The starting design is a nanobody modelled against octopus glutaredoxin-C4. Both chains are numbered sequentially, without an antibody numbering scheme.

Target: MGNIEELVLSKINSKKVVIFSKSFCPFCSKAKQAFKDHIGSIITPDDYEVMELEDHPDAEKILDYLLDFTGSRTVPRVFINGVCIGGGDETVRLNCAGDLRRQLEM

Starting nanobody: QVQLQESGGGLVQAGGSLRLSCAGSGRTDDINVMAWFRQAPGKEREFVSSIHIKSGSAVYRDSVKGRFTIARDNAANAVYLQMNSLKPEDTAVYYCAAQLRGNVELYWGQGTQVTVSS

In silico complex, binder last:
Amino acid sequence: MGNIEELVLSKINSKKVVIFSKSFCPFCSKAKQAFKDHIGSIITPDDYEVMELEDHPDAEKILDYLLDFTGSRTVPRVFINGVCIGGGDETVRLNCAGDLRRQLEM
Amino acid sequence: QVQLQESGGGLVQAGGSLRLSCAGSGRTDDINVMAWFRQAPGKEREFVSSIHIKSGSAVYRDSVKGRFTIARDNAANAVYLQMNSLKPEDTAVYYCAAQLRGNVELYWGQGTQVTVSS
């Protein structure tokens, strides 16, 4: 309860962009690439953080909390300004439409 | 469906304070996050602050940290934005927004005008 909740909430509040990820997941790689296109223009590297879960001792508990919090335990789980924007498909769609740039500028 | 109603906007001199309120109605028991955004004339809408309803954990835009405080009143299904040390640059329409659990779309209020005179 409190330790996992605190960990996840502290993480998503720590940076403008936070991605919960598994490093070998293709959808996670696509989401990361969408943000990489904006690093150095709209955001800095310090605004962006990835938490890789595949070797994290609490990975399943974190995913269970993300399921409760966002409605999905799939990766990637993507947050901007503490608000979940969805997963890899949503991130790519927003980026292609120019909406990801707009949300990052907010 | 969720409806959001902002209040508390107005005219204030620089250095002054205002407290904005956002009350939710309708299907409010699934609200996960409430947030404040603002839009100045000729600018894009920008994030100000958000709060996770269950935990009370808050996020702030850098330019308002230390001056603005977001707080929740879960019994009233409401959030507040206490705005201190106001600057002319804070002049904008302030919008309340809510995100329901399991849904990435934001529900928006109508906005309340905040004007900070020098």

The nanobody's CDR2 lies against a target helix bearing Leu9 and Asn13. CDR1 and CDR3 meet the target's Asp68 to Thr70, CDR3 also reaches the strand at Cys84 and Ile85, and the framework covers the target's Asn81 and terminal Met106. All structures and binding effects here are computed, not measured in a laboratory.

## Variant 1

The binder receives p.Asn32Asp and p.Val59Trp. Asn32 in CDR1 packs against target Phe69 and hydrogen-bonds to its backbone; Val59 in CDR2 rests on target Asn13. The predicted effect on binding is strongly detrimental. No reliable pose emerges. Aspartate lacks asparagine's hydrogen-bond donor and tryptophan is bulky, so either could be responsible.

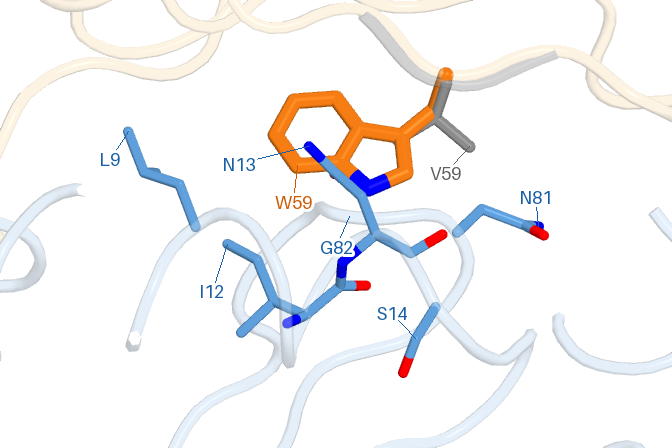
p.Val59Trp on the earlier pose near target Asn13 and Asn81, with the old side chain gray, the new orange and target residues blue. Only one of the repeated predictions is pictured each time, with dashes for its possible hydrogen bonds; the discussion ignores those that don't recur across predictions.

## Variant 2

In CDR3, p.Gly102Met replaces a glycine that shares a backbone hydrogen bond with target Thr70. It would seem that this leaves predicted affinity lower. The binder's placement becomes uncertain, perhaps because the loop must shift to fit a side chain.

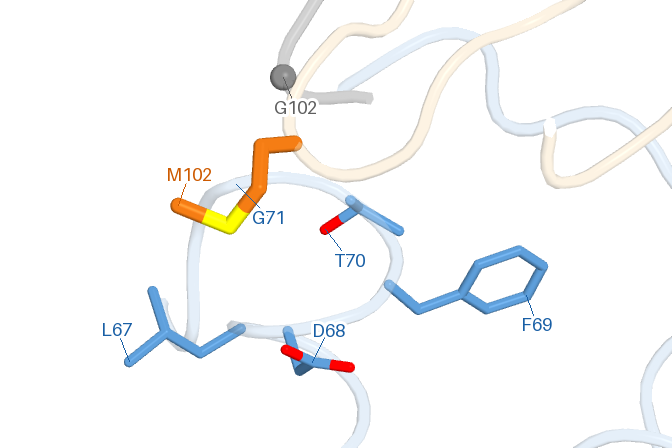
p.Gly102Met beside target Leu67 to Gly71.

## Variant 3

Here p.Val59Leu enlarges the residue on target Asn13, while p.Gln99Phe replaces a CDR3 glutamine bonded to target Cys84's backbone. Relative to the running best, still the starting design, this is a much poorer predicted binder. It finds no dependable pose. Phenylalanine cannot make that hydrogen bond, though leucine may share the blame.

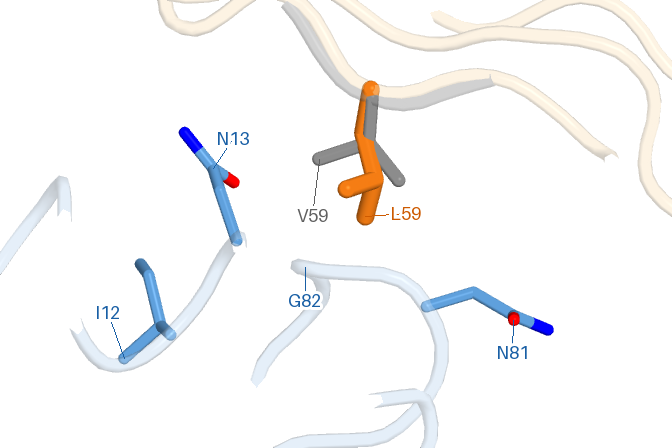
p.Val59Leu on the earlier pose near target Asn13 and Asn81.

## Variant 4

Two marginal contacts change: p.Val33Tyr in CDR1, which grazes target Phe69, Gly82 and Val83, and p.Leu106Ile in CDR3, which grazes Val83. Following these substitutions, the binder is expected to bind far less tightly. Its position is unresolved; tyrosine may simply lack room.

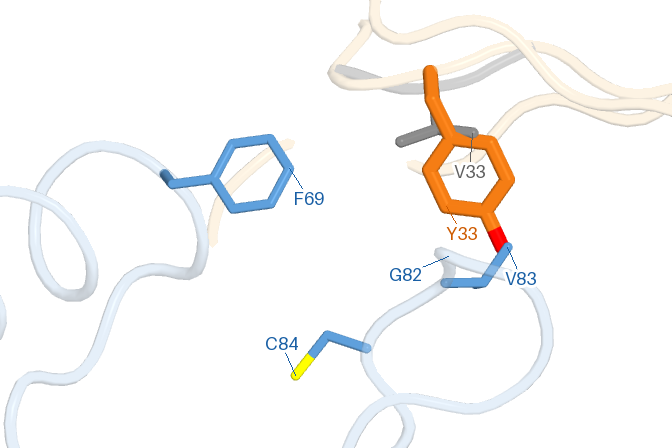
p.Val33Tyr on the earlier pose near target Phe69 and Val83.

## Variant 5

With p.Ser50Gly and p.Arg101Ser, two polar contacts are altered. Ser50 in CDR2 hydrogen-bonds to target Asn81's backbone; Arg101 in CDR3 lies against target Asp68 and Phe69, forming a salt bridge with Asp68. The predicted outcome is a large loss of binding. No trustworthy pose remains, plausibly because two anchors go at once.

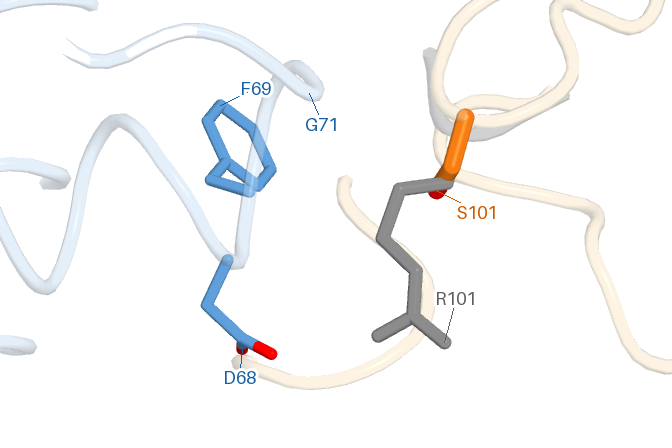
p.Arg101Ser on the earlier pose near target Asp68 and Phe69.

## Variant 6

Now p.Arg101Ser alone replaces the salt-bridge partner of target Asp68. The modelled effect on binding is detrimental. Serine, short and uncharged, only skims Asp68 and Phe69, which likely explains the loss. Binder Ser50 also loses its hydrogen bond, while binder Arg61 gains one to target Met106's backbone.

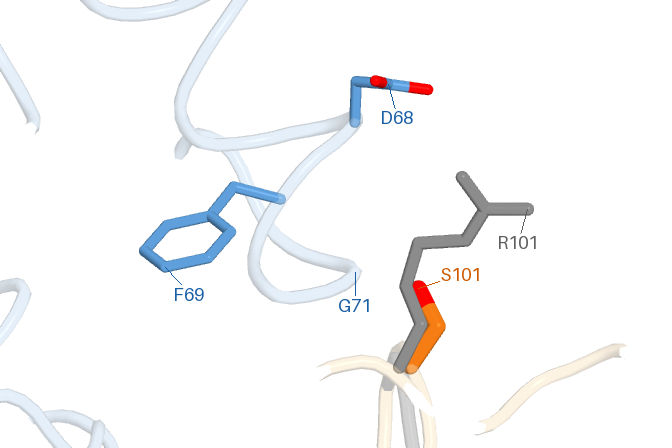
p.Arg101Ser near target Asp68, Phe69 and Gly71.

## Variant 7

The substitution p.Leu106Met changes the light contact with target Val83. This appears to leave predicted affinity lower. Methionine touches Val83 just as lightly. Binder Glu44 reaches target Arg102, but binder Gly102 loses its bond to target Thr70, so the cost may be indirect.

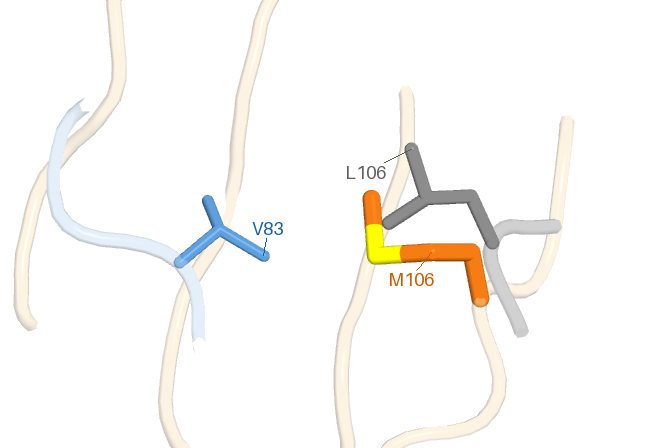
p.Leu106Met beside target Val83.

## Variant 8

This variant pairs p.Ser57Met, at a CDR2 serine hydrogen-bonded to target Asn13, with p.Gly102Met, at the glycine bonded to target Thr70. Relative to the running best, it is a better predicted binder, and both substitutions carry forward.

Met57 lies against target Leu9 and Asn13. Met102 contacts target Asp68 and Gly71 and makes backbone hydrogen bonds with Asp68 and Phe69. Binder Lys54 gains a salt bridge to target Glu5, although binder Val104 leaves target Ile85. Since p.Gly102Met alone is unfavorable, Met57 makes the difference here, probably by covering hydrophobic Leu9.

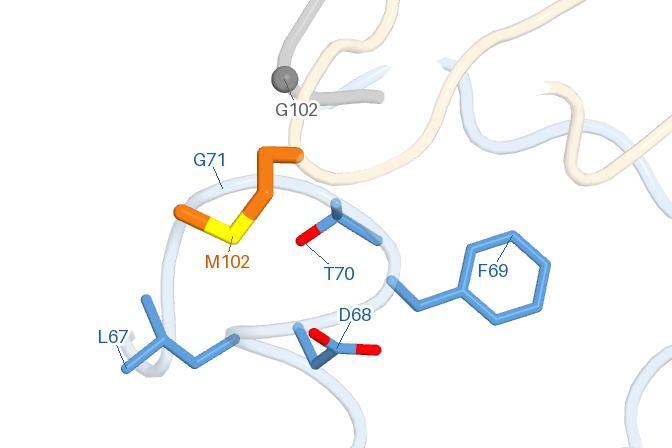
p.Gly102Met beside target Leu67 to Gly71.

## Variant 9

In CDR2, p.His52Phe replaces a histidine resting on target Leu9 and Phe69, and p.Ser55His a serine that just brushes Leu9. With these, the binder is predicted to bind less tightly. Phe52 adds target Ile12, Asn13 and Gly82, and His55 packs against Leu9. However, binder Lys54, Val59 and Arg61 lose contacts with target Glu5, Asn81 and Met106, respectively, which may outweigh the gains.

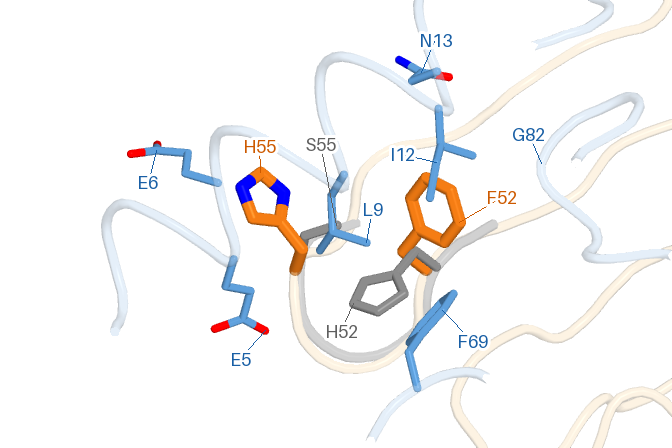
p.His52Phe and p.Ser55His near target Leu9, Ile12 and Phe69.

## Variant 10

Here p.His52Phe, over target Leu9 and Phe69, accompanies p.Val59Ser, at a valine now touching target Asn13 and Asn81. The computed outcome is a gain in binding, and both join the running best.

Phe52 spans target Leu9, Ile12, Asn13 and Phe69, a largely hydrophobic patch that should suit its ring. Ser59 keeps only Asn13. CDR3 gains packing on target Val83 and Ile85, while binder Ser50 loses its bond to Asn81. This comparison cannot divide the credit.

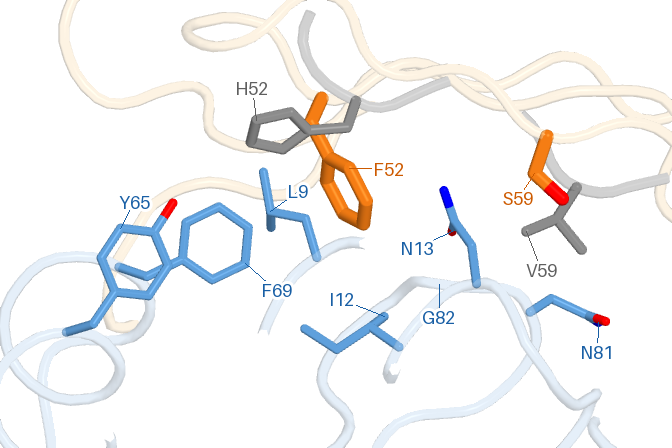
p.His52Phe and p.Val59Ser near target Leu9, Asn13 and Phe69.

## Variant 11

The CDR2 neighbors change through p.Met57Trp and p.Ala58Asn. Met57 sits on target Leu9, and Ala58 grazes target Asn13. The predicted effect is strongly detrimental. No convincing pose forms; a rigid tryptophan may not fit where flexible methionine does, but asparagine could also contribute.

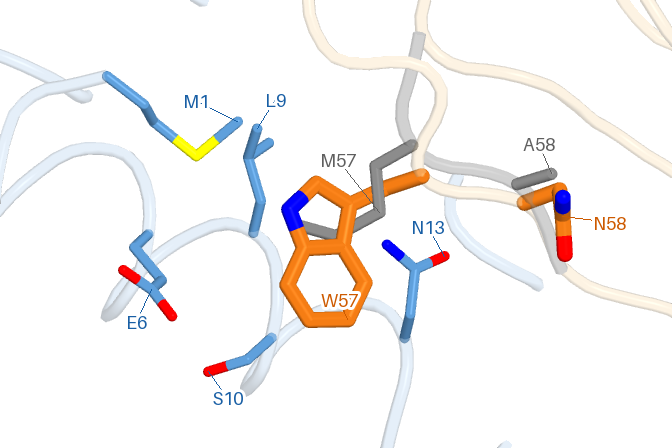
p.Met57Trp and p.Ala58Asn near target Leu9, Ser10 and Asn13.

## Variant 12

Next come p.Ser59Glu, at the contact with target Asn13, and p.Arg101Tyr, at an arginine now only brushing target Leu67 to Phe69. It would seem that they leave predicted affinity far lower. The pose is uncertain. Both make the binder more negative, which may suit this acidic face poorly.

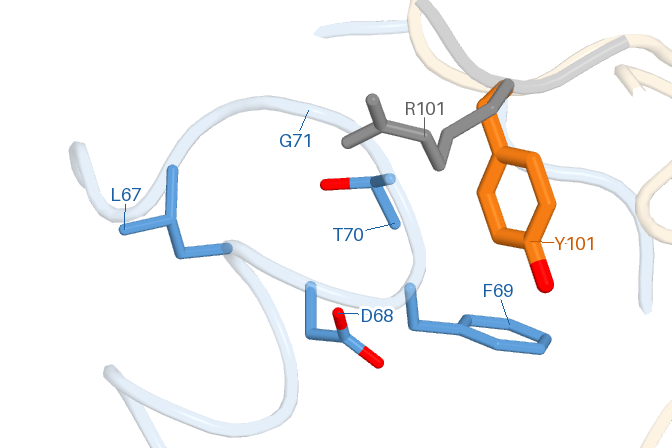
p.Arg101Tyr on the earlier pose beside target Leu67 to Gly71.

## Variant 13

Alone, p.Ser55His replaces a serine in faint contact with target Glu5 and Leu9. Relative to the running best, it makes a better predicted binder and is kept. His55 packs against both and hydrogen-bonds to target Glu6, while binder Met57 reaches target Ser10. A polar ring plausibly suits this mix of acidic and hydrophobic residues. Variant 9 differs only in having Val59, so serine is favored there in this setting.

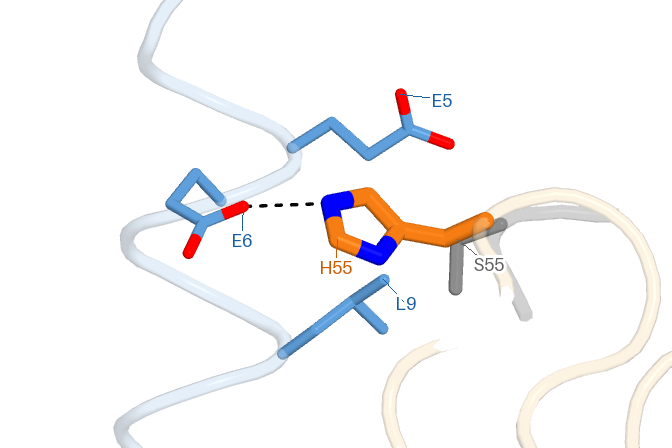
p.Ser55His beside target Glu5, Glu6 and Leu9.

## Variant 14

Two hydrophobic residues turn polar with p.Phe52Ser and p.Val104Thr. Phe52 covers target Leu9, Ile12, Asn13 and Phe69; Val104 in CDR3 rests on target Ile85. The binder is then expected to bind far less tightly. Ser52 retains only Leu9, Thr104 moves to target Cys84, and His55 loses its bond to Glu6. New hydrogen bonds from binder Ser50 and Ser59 apparently cannot replace the lost packing.

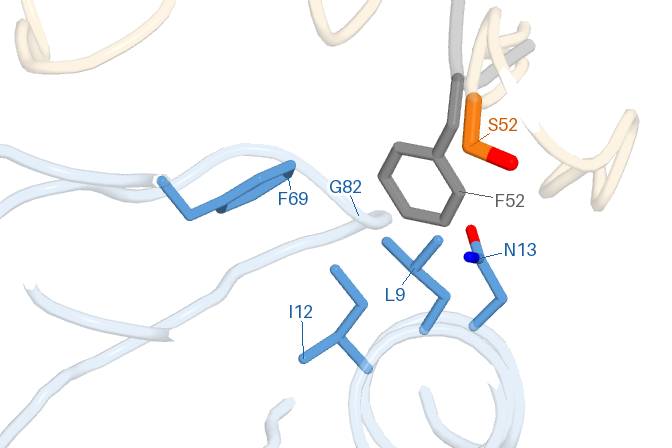
p.Phe52Ser near target Leu9, Ile12 and Phe69.

## Variant 15

In CDR3, p.Gln99Val replaces the glutamine bonded to target Cys84's backbone, and p.Leu106Phe the leucine now packed against target Val83. The predicted outcome is a large loss of binding, with no reliable pose. As in variant 3, the missing glutamine is a suspect, but it is not isolated.

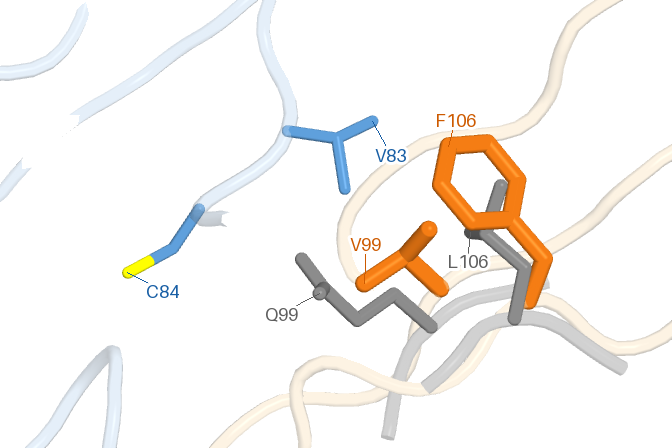
p.Gln99Val and p.Leu106Phe beside target Val83 and Cys84.

## Variant 16

The pair p.Ala58Thr and p.Leu106Tyr alters a faint contact with target Asn13 and the packing on target Val83. The modelled effect on binding is detrimental. Both new residues keep the old partners, so the contacts do not explain the decline.

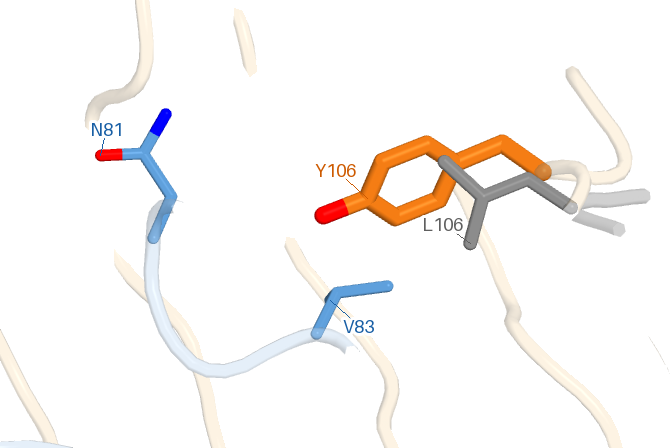
p.Leu106Tyr near target Asn81 and Val83.

## What the target wants

The best design overall is variant 13, carrying p.His52Phe, p.Ser55His, p.Ser57Met, p.Val59Ser and p.Gly102Met. It has a confidently modelled interface and is predicted to bind far better than the start.

Final nanobody: QVQLQESGGGLVQAGGSLRLSCAGSGRTDDINVMAWFRQAPGKEREFVSSIFIKHGMASYRDSVKGRFTIARDNAANAVYLQMNSLKPEDTAVYYCAAQLRMNVELYWGQGTQVTVSS

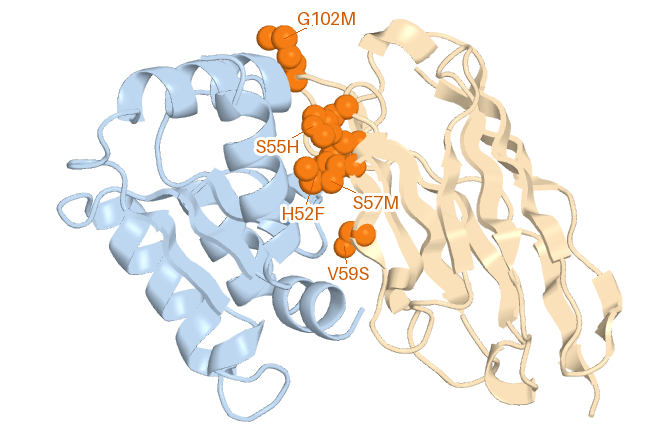
The final complex, with the target pale blue, the binder pale orange and the changed side chains as orange spheres.

The predictions favor a CDR2 that covers the target helix around Leu9: phenylalanine at binder position 52 reaching across to Phe69, histidine at 55 beside Glu5 and Glu6, flexible methionine at 57, and a small serine at 59 against Asn13. These preferences depend on context, as does Met102 against target Gly71, which is favored only in company with Met57.

They also favor retaining binder Arg101 for its salt bridge with target Asp68, and apparently Asn32 and Gln99 for hydrogen bonds to the backbone of target Phe69 and Cys84. Binder Val104 and Leu106 supply aliphatic packing on target Ile85 and Val83, while framework Phe37, Glu46 and Phe47 cover target Met106 and Asn81.

The changes to avoid are those that remove these polar anchors, replace binder Leu106, add bulk at 33, 58 or 59, put tryptophan at 57, or make 52 and 104 small and polar. Most of these warnings come from paired substitutions, so the individual cause remains uncertain.